# Editing a minibinder against a plant terpene synthase domain

The target comes from a rosid protein that contains a terpene synthase metal-binding domain. The binder is a 65-residue miniprotein.

Target sequence: MPRLEARWFIDLYEKRQDMNHILVELAKLDYNMVQATHQEELRHMSSWWRSTRLGEKLNFARDRLMESFLWTVGVIFEPQYEYCRRMSTKVNTLVTIIDDVYEVYGTLDELELFTDAVDRWDINAMDQLPEHMKLCFLALYNSINEMAYDALKEHGLH

Starting binder: MRRMSRSERRRYRKLRRKVIRKILALAEELLSEYGPSNGANPDEVNEVLFPFRFILDYFEDRADR

Predicted starting complex, target first:
Amino acid sequence: MPRLEARWFIDLYEKRQDMNHILVELAKLDYNMVQATHQEELRHMSSWWRSTRLGEKLNFARDRLMESFLWTVGVIFEPQYEYCRRMSTKVNTLVTIIDDVYEVYGTLDELELFTDAVDRWDINAMDQLPEHMKLCFLALYNSINEMAYDALKEHGLH
Amino acid sequence: MRRMSRSERRRYRKLRRKVIRKILALAEELLSEYGPSNGANPDEVNEVLFPFRFILDYFEDRADR
């Protein structure tokens, strides 16, 4: 039953004004040492988020980074998992934004093109996409490739 | 918002599910390969990866609405 509380964090996520409450609850746990680590992680995530330009181009995406980060910290808070938190935050942010695009925006034809680009993992398929889908695909492509390079380094492949 | 036919709605849900599953599968696989290298045992890695599986179920459930 441990780690089945992700629904609880998603419910708090939907209540945006309660994000400080989540941080206060985490601070009251006997894991106070994680606070400094998480602040540095958030600085790195904010820099990444700005580089995607998604918050500039898409109104609904402005708050997705913070929500995803807090969600991830609530699930994986130990200091030794810093890399996993960074990558999980990036993926969760991008999945949430992409899901919003599928739910609210785009014609069926455009969504088929985006789905095909992701399924084939082909950066050259980007040219046919609307601008916001190009940004989503590029951010996704760069983030996953970063993880793949890191995995190759861990296994001694170059 | 435009009304979608029943077949168009099924196509939307299929596309949405496919892309989200692809993204989460890639991330989960890479994180599981990377995570153990830093001293985490496999049970800890599996618990860390549980949120990705939960997210997949969450978004699939939303697609059925």

The site is mostly helical. The binder's first helix lies along target residues including Val95, Tyr102, Leu111 and Leu140, and its second meets Trp71, Tyr81 and Ser88. All structures and effects on binding here are computed, with none measured. Each step edits the working design, the best binder so far, and is compared with it.

## Step 1

Q: Binder Lys18, in the first helix, rests on target Thr115 and forms a salt bridge with Asp119. What does K18N do?

A: It is expected to make little difference, and is not kept. Asparagine has no steady target contact, so this salt bridge appears dispensable.

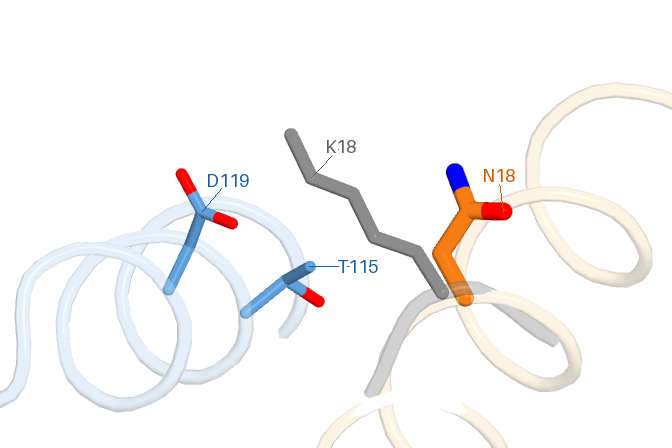
K18N near target Thr115 and Asp119, with the old side chain gray, the new one orange and target residues blue. The close-ups each come from a single predicted structure, whose polar contacts are dashed; a bond that most other predictions lack is treated as absent in the text.

## Step 2

Q: In the second helix, binder Arg62 pairs with target Asp99 and Glu103. What follows from R62L?

A: Predicted binding stays about level, and arginine remains. Leucine only grazes Asp99. The lost bridges may be worth little because water competes for charged groups.

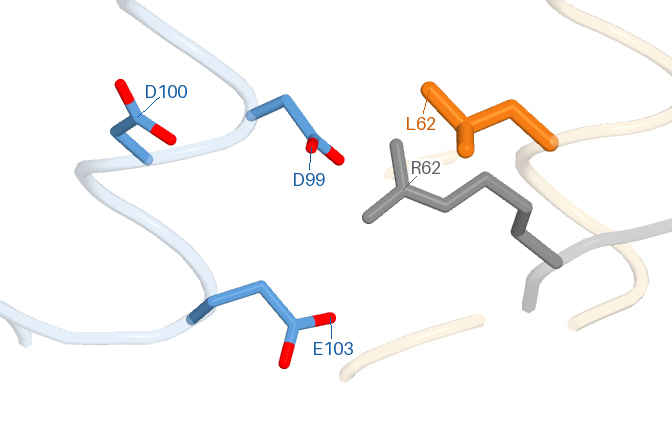
R62L beside target Asp99, Asp100 and Glu103.

## Step 3

Q: Binder Tyr58, also in the second helix, has no steady target contact. How does Y58E fare?

A: No real change is expected, so tyrosine stays. The pose shifts, but glutamate finds no lasting partner either.

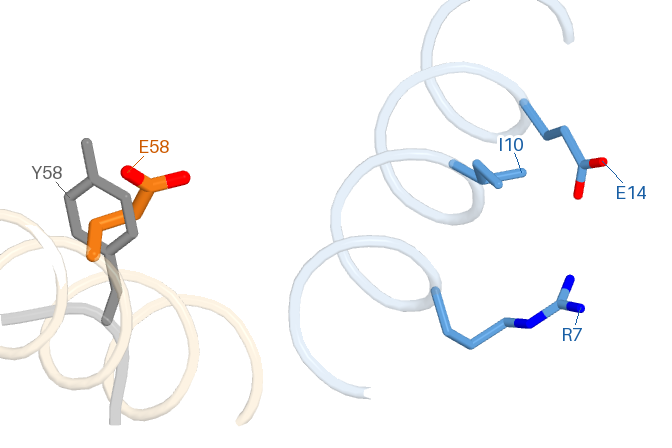
Y58E with target Arg7, Ile10 and Glu14.

## Step 4

Q: Binder Glu33, late in the first helix, makes no lasting contact with the target. What about E33I?

A: The edit is expected to be neutral and is set aside. Isoleucine merely brushes target His155, probably burying too little surface to matter.

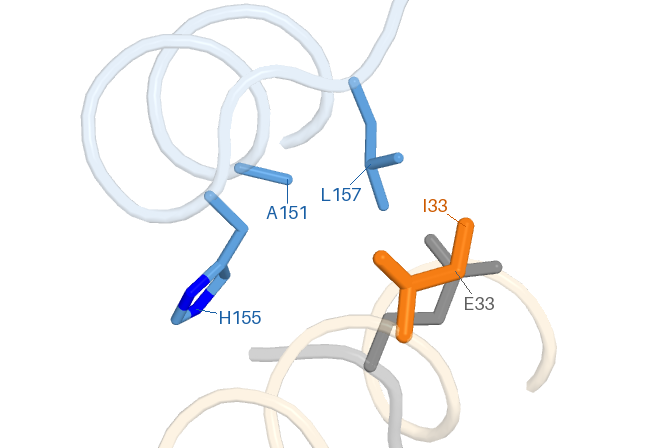
E33I near target Ala151, His155 and Leu157.

## Step 5

Q: Along the binder's first helix, Tyr12 touches target Leu108 and Leu111, Ile23 touches Val95 and Leu140, and Tyr34 touches Tyr83, Asp150 and Glu154. What does Y12G+I23D+Y34I do?

A: It is expected to hurt, and is dropped. The pose moves. Gly12 hardly reaches the target, Asp23 keeps Leu140 but loses Val95, and Ile34 meets target Tyr83, Met147, Asp150 and Ala151. Removing a ring and placing a charge among nonpolar groups are both plausible costs, but no edit is isolated.

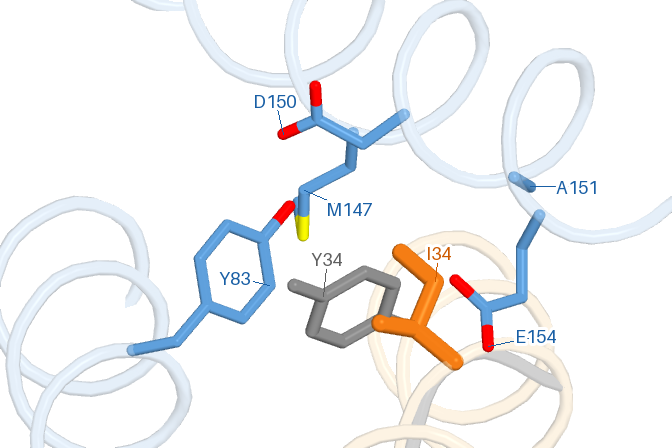
Y34I among target Tyr83, Met147, Asp150, Ala151 and Glu154.

## Step 6

Q: Binder Ile55, in the second helix, leans on target Trp71. What happens with I55L?

A: This is expected to help, and Leu55 enters the working design. It lies against target Asn92 instead, while binder Val48 gains target Cys84. Leucine branches farther from the backbone and generally suits helices better, which may improve the fit.

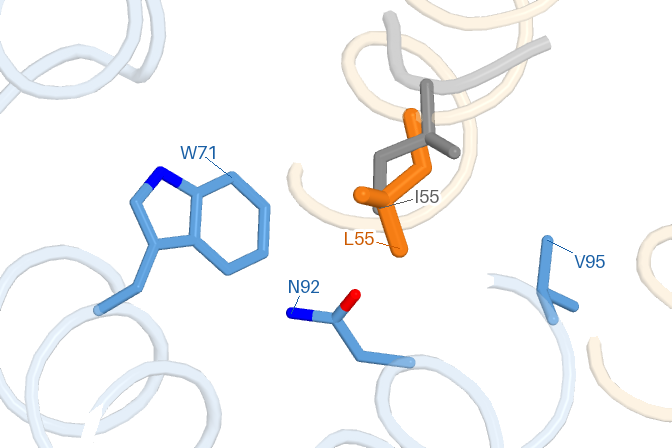
I55L with target Trp71, Asn92 and Val95.

## Step 7

Q: Binder Leu26, in the first helix, sits against target Trp121. What comes of L26Q?

A: The edit is expected to hurt, so leucine stays. Glutamine still touches Trp121, but its polar amide is probably a poorer partner for this largely nonpolar surface.

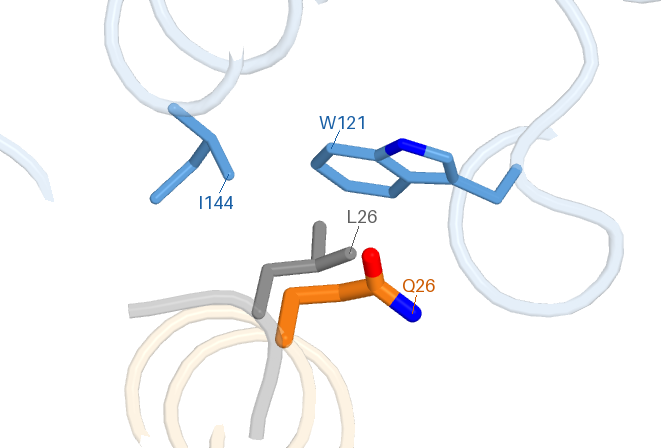
L26Q beside target Trp121 and Ile144.

## Step 8

Q: Binder Ile23 contacts target Val95 and Leu140. In the binder's loops, Asn38 grazes target His155 and Arg65 has no steady partner. How does I23M+N38S+R65E compare?

A: It is expected to hurt and is discarded. Met23 reaches target Ile98, Leu140 and Ile144 but leaves Val95, and neither new loop residue holds a contact. Binder Arg62 also loses its bridge to target Glu103. The cost cannot be assigned to any one edit.

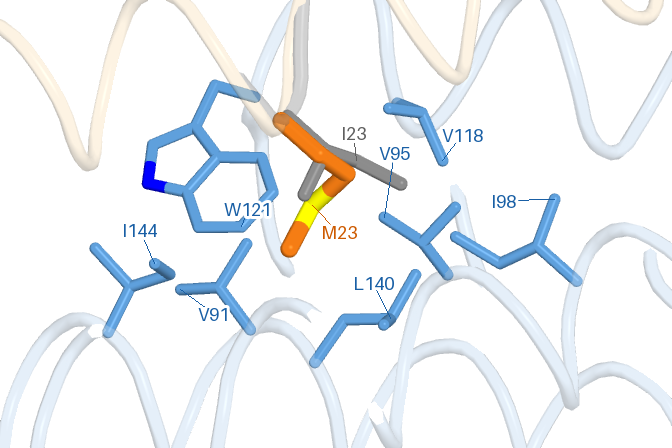
I23M with target Val91, Val95, Ile98, Leu140 and Ile144.

## Step 9

Q: In the binder's second helix, Pro51 touches target Trp71, Val75 and Ile76, Phe52 touches Ser88 and Val91, and Phe54 touches Ala6 and Trp71. What does P51G+F52H+F54Y bring?

A: Little change is expected, and the set is not adopted. Gly51 makes only faint contact, His52 hydrogen-bonds to target Ser88, and Tyr54 rests on target Ala6 and Ile10 while hydrogen-bonding to Arg7. The new polar contacts may offset lost packing.

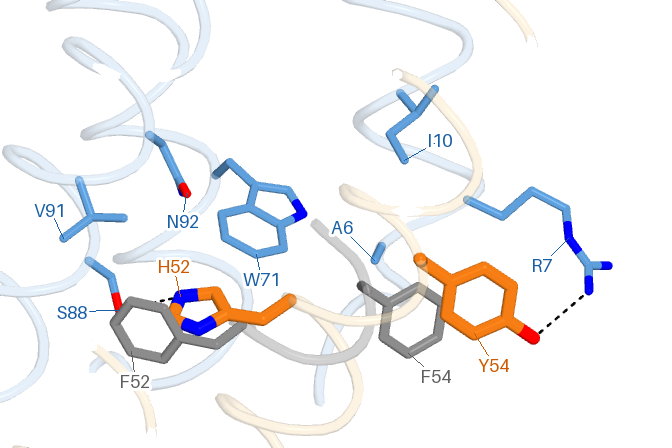
F54Y and F52H near target Ala6, Arg7, Ile10, Trp71, Ser88 and Val91.

## Step 10

Q: Binder Arg11, early in the first helix, lies on target Leu108 and pairs with Glu112. Does R11K change anything?

A: Binding is expected to stay much the same, and arginine is retained. Lysine preserves both interactions, as suits another long, positive side chain.

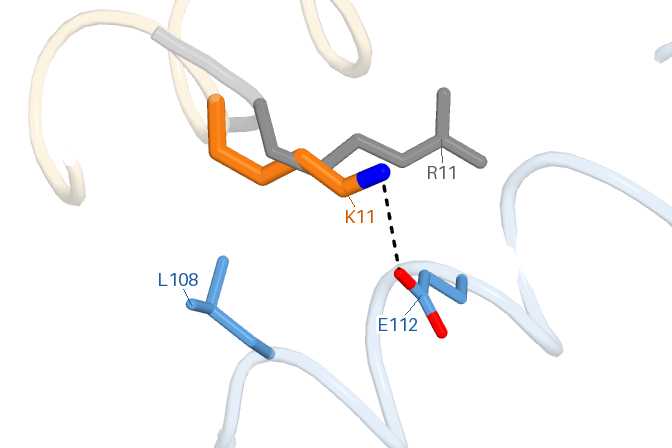
R11K with target Leu108 and Glu112.

## Step 11

Q: One turn along, binder Leu15 nestles against target Leu111, Glu112 and Thr115. What is the effect of L15K?

A: It is expected to hurt, and is rejected. Lysine touches target Tyr102 and Glu112 without forming a salt bridge, and leaves Leu111 and Thr115. Its charge may be awkward in this partly nonpolar spot.

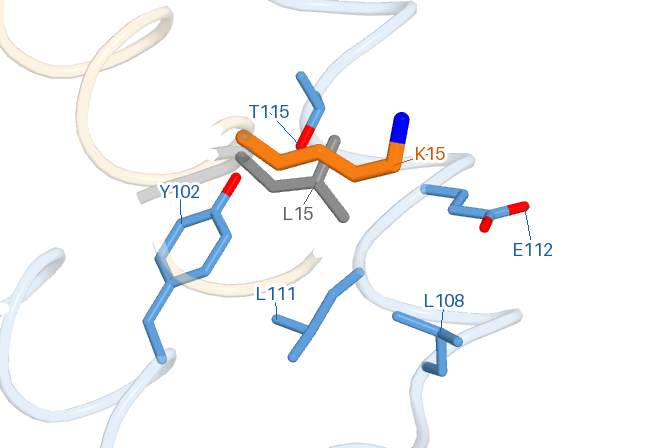
L15K among target Tyr102, Leu111, Glu112 and Thr115.

## Step 12

Q: Binder Ile23 touches target Val95 and Leu140, binder Phe54 touches Ala6 and Trp71, and binder Leu55 touches Asn92. What about I23F+F54N+L55I?

A: The combination is expected to help and becomes the working design, restoring isoleucine at 55. Phe23 spreads across target Val91, Leu94, Val95, Leu140 and Ile144, while Asn54 and Ile55 only skim the target. A ring filling this nonpolar pocket is an appealing explanation, though the edits are not tried separately here.

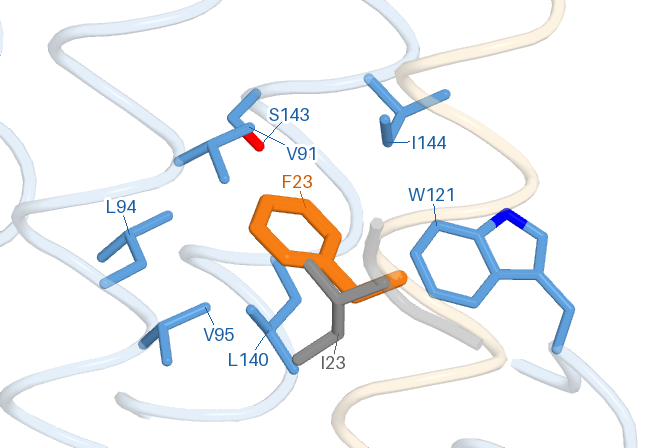
I23F among target Val91, Leu94, Val95, Leu140 and Ile144.

## Step 13

Q: Binder Leu15 now contacts target Tyr102, Glu112 and Thr115. How does L15A turn out?

A: It is expected to be about neutral, and leucine stays. Alanine keeps only Thr115. This suggests that lysine's earlier cost comes from its charge or length more than from lost packing, although the surrounding design has changed.

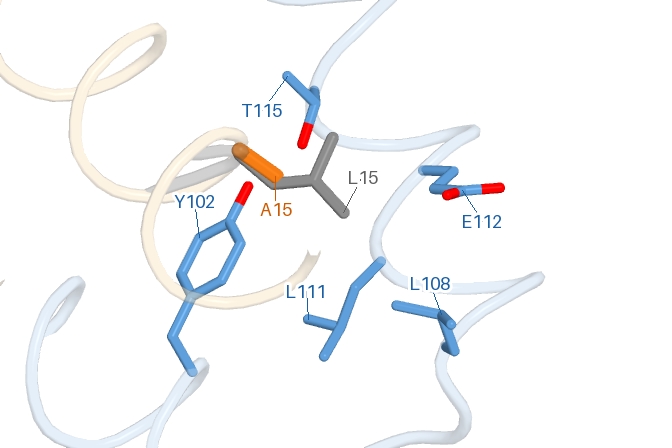
L15A with target Tyr102, Leu111, Glu112 and Thr115.

## Step 14

Q: Binder Ala27, in the first helix, faces target Met87 and touches it. What does A27E do?

A: It is expected to hurt badly and is abandoned. No reliable pose emerges, so new contacts cannot be read. A larger, charged side chain probably cannot fit against this close nonpolar surface.

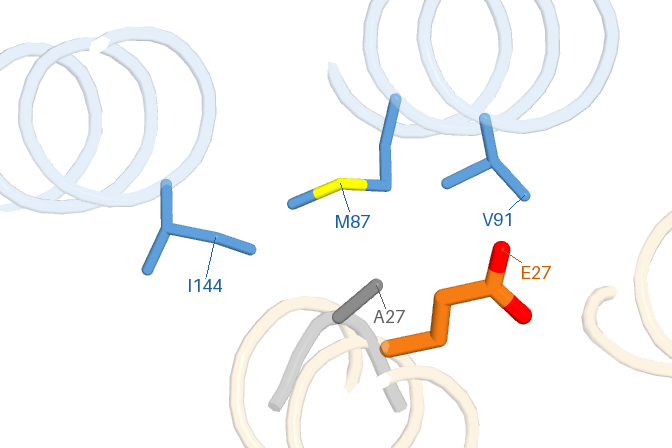
A27E laid onto the earlier design's pose, near target Met87, Val91 and Ile144.

## Step 15

Q: Binder Glu44, in the second helix, rests against target Tyr81 and hydrogen-bonds to it. What follows from E44D?

A: Predicted binding hardly moves, and the edit is not kept. The pose shifts and the shorter aspartate has no steady contact. The hydrogen bond may add little, or new packing elsewhere may compensate.

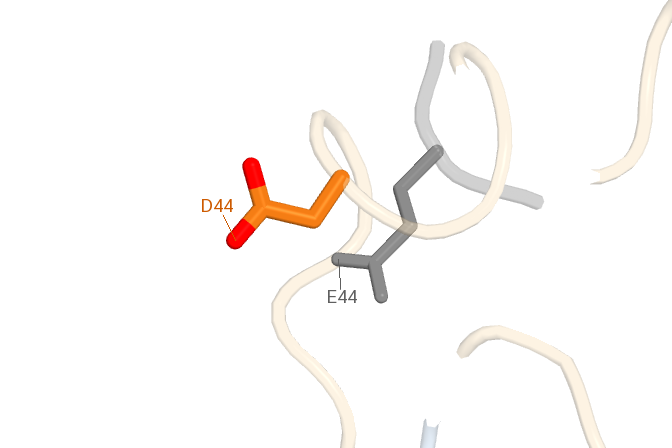
E44D with the old binder laid onto the new pose, and no target residue close enough to draw.

## Step 16

Q: Starting again from binder Glu44 and its contact with target Tyr81, what does E44Y do?

A: This edit is expected to help and joins the working design. Tyrosine packs against both target Tyr81 and Cys84. Its broad ring probably covers this patch better than either acidic side chain.

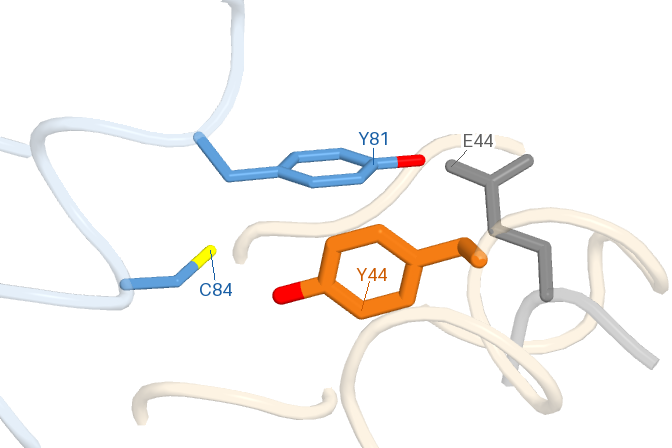
E44Y beside target Tyr81 and Cys84.

## Step 17

Q: Binder Ile55 once more lies against target Trp71. What happens with I55R?

A: It is expected to hurt severely, so isoleucine remains. The pose changes, the new arginine just brushes the target's Arg16, and binder Tyr44 loses target Tyr81. A long, charged side chain seems ill suited to a spot that accepts isoleucine or leucine.

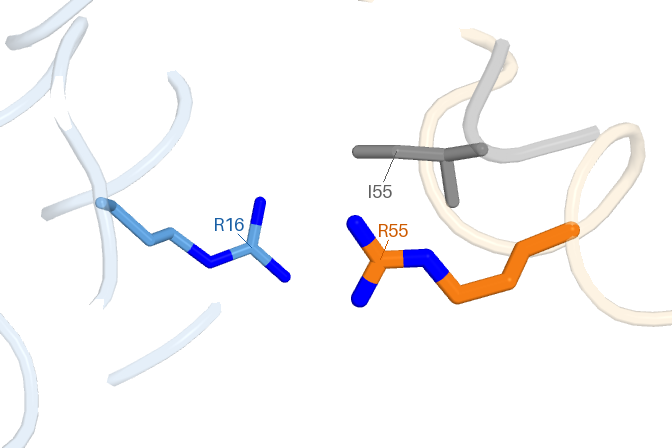
I55R near target Arg16, with the old binder laid onto the new pose.

## Step 18

Q: The binder's own Arg16, in the first helix, lies along target Asp99 and Tyr102. What comes of R16L?

A: No meaningful change is expected, and arginine stays. Leucine keeps both contacts and adds target Ile98, suggesting that a hydrocarbon surface serves here as well as a charged side chain.

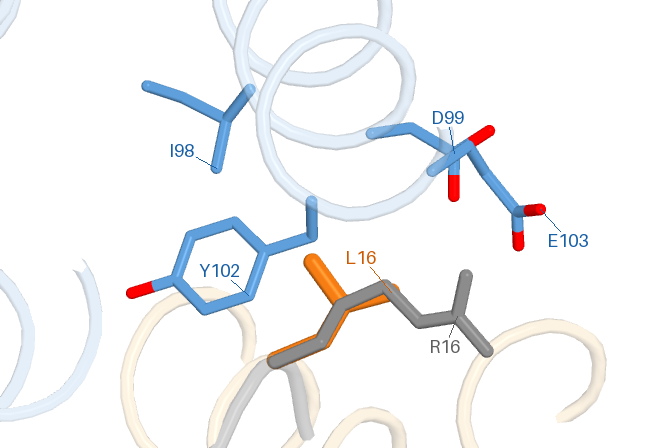
R16L with target Ile98, Asp99, Tyr102 and Glu103.

## What this target wants

The best design is the one from step 16, carrying I23F+E44Y+F54N relative to the start. It is predicted to bind far better than the starting binder, with a confidently modelled interface.

Final binder: MRRMSRSERRRYRKLRRKVIRKFLALAEELLSEYGPSNGANPDYVNEVLFPFRNILDYFEDRADR

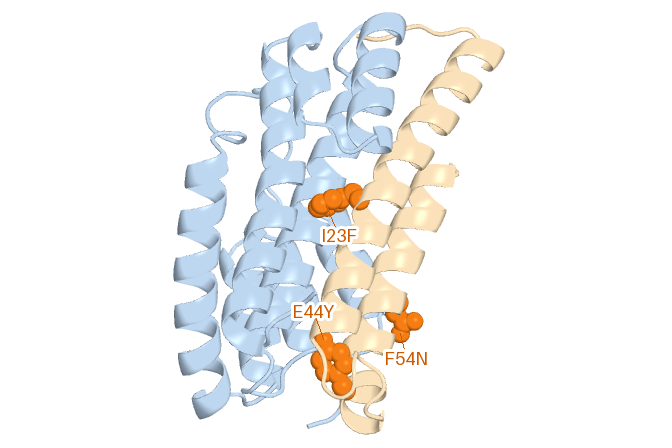
The final complex, with the target pale blue, the binder pale orange and side chains that differ from the start as orange spheres.

The predictions favor a nonpolar face on the binder's first helix. Phe23 occupies the target pocket around Val91, Leu94, Val95, Leu140 and Ile144, although its benefit is seen only alongside other edits. Binder position 26 prefers leucine to glutamine against target Trp121, and position 27 does far better with alanine than glutamate. Position 15 accepts leucine or alanine. Binder Tyr12, Val19, Leu30, Leu31 and Tyr34 extend this face, but none is tested alone.

On the second helix, the predictions favor tyrosine at binder position 44, against target Tyr81 and Cys84, and isoleucine or leucine at 55, near target Trp71 and Asn92. The salt bridges from binder positions 18 and 62 can each be lost at little predicted cost, and lysine can replace arginine at 11. What the predictions most consistently disfavor is charge or polarity within the packed face: lysine at 15, glutamine at 26 and, above all, glutamate at 27 or arginine at 55.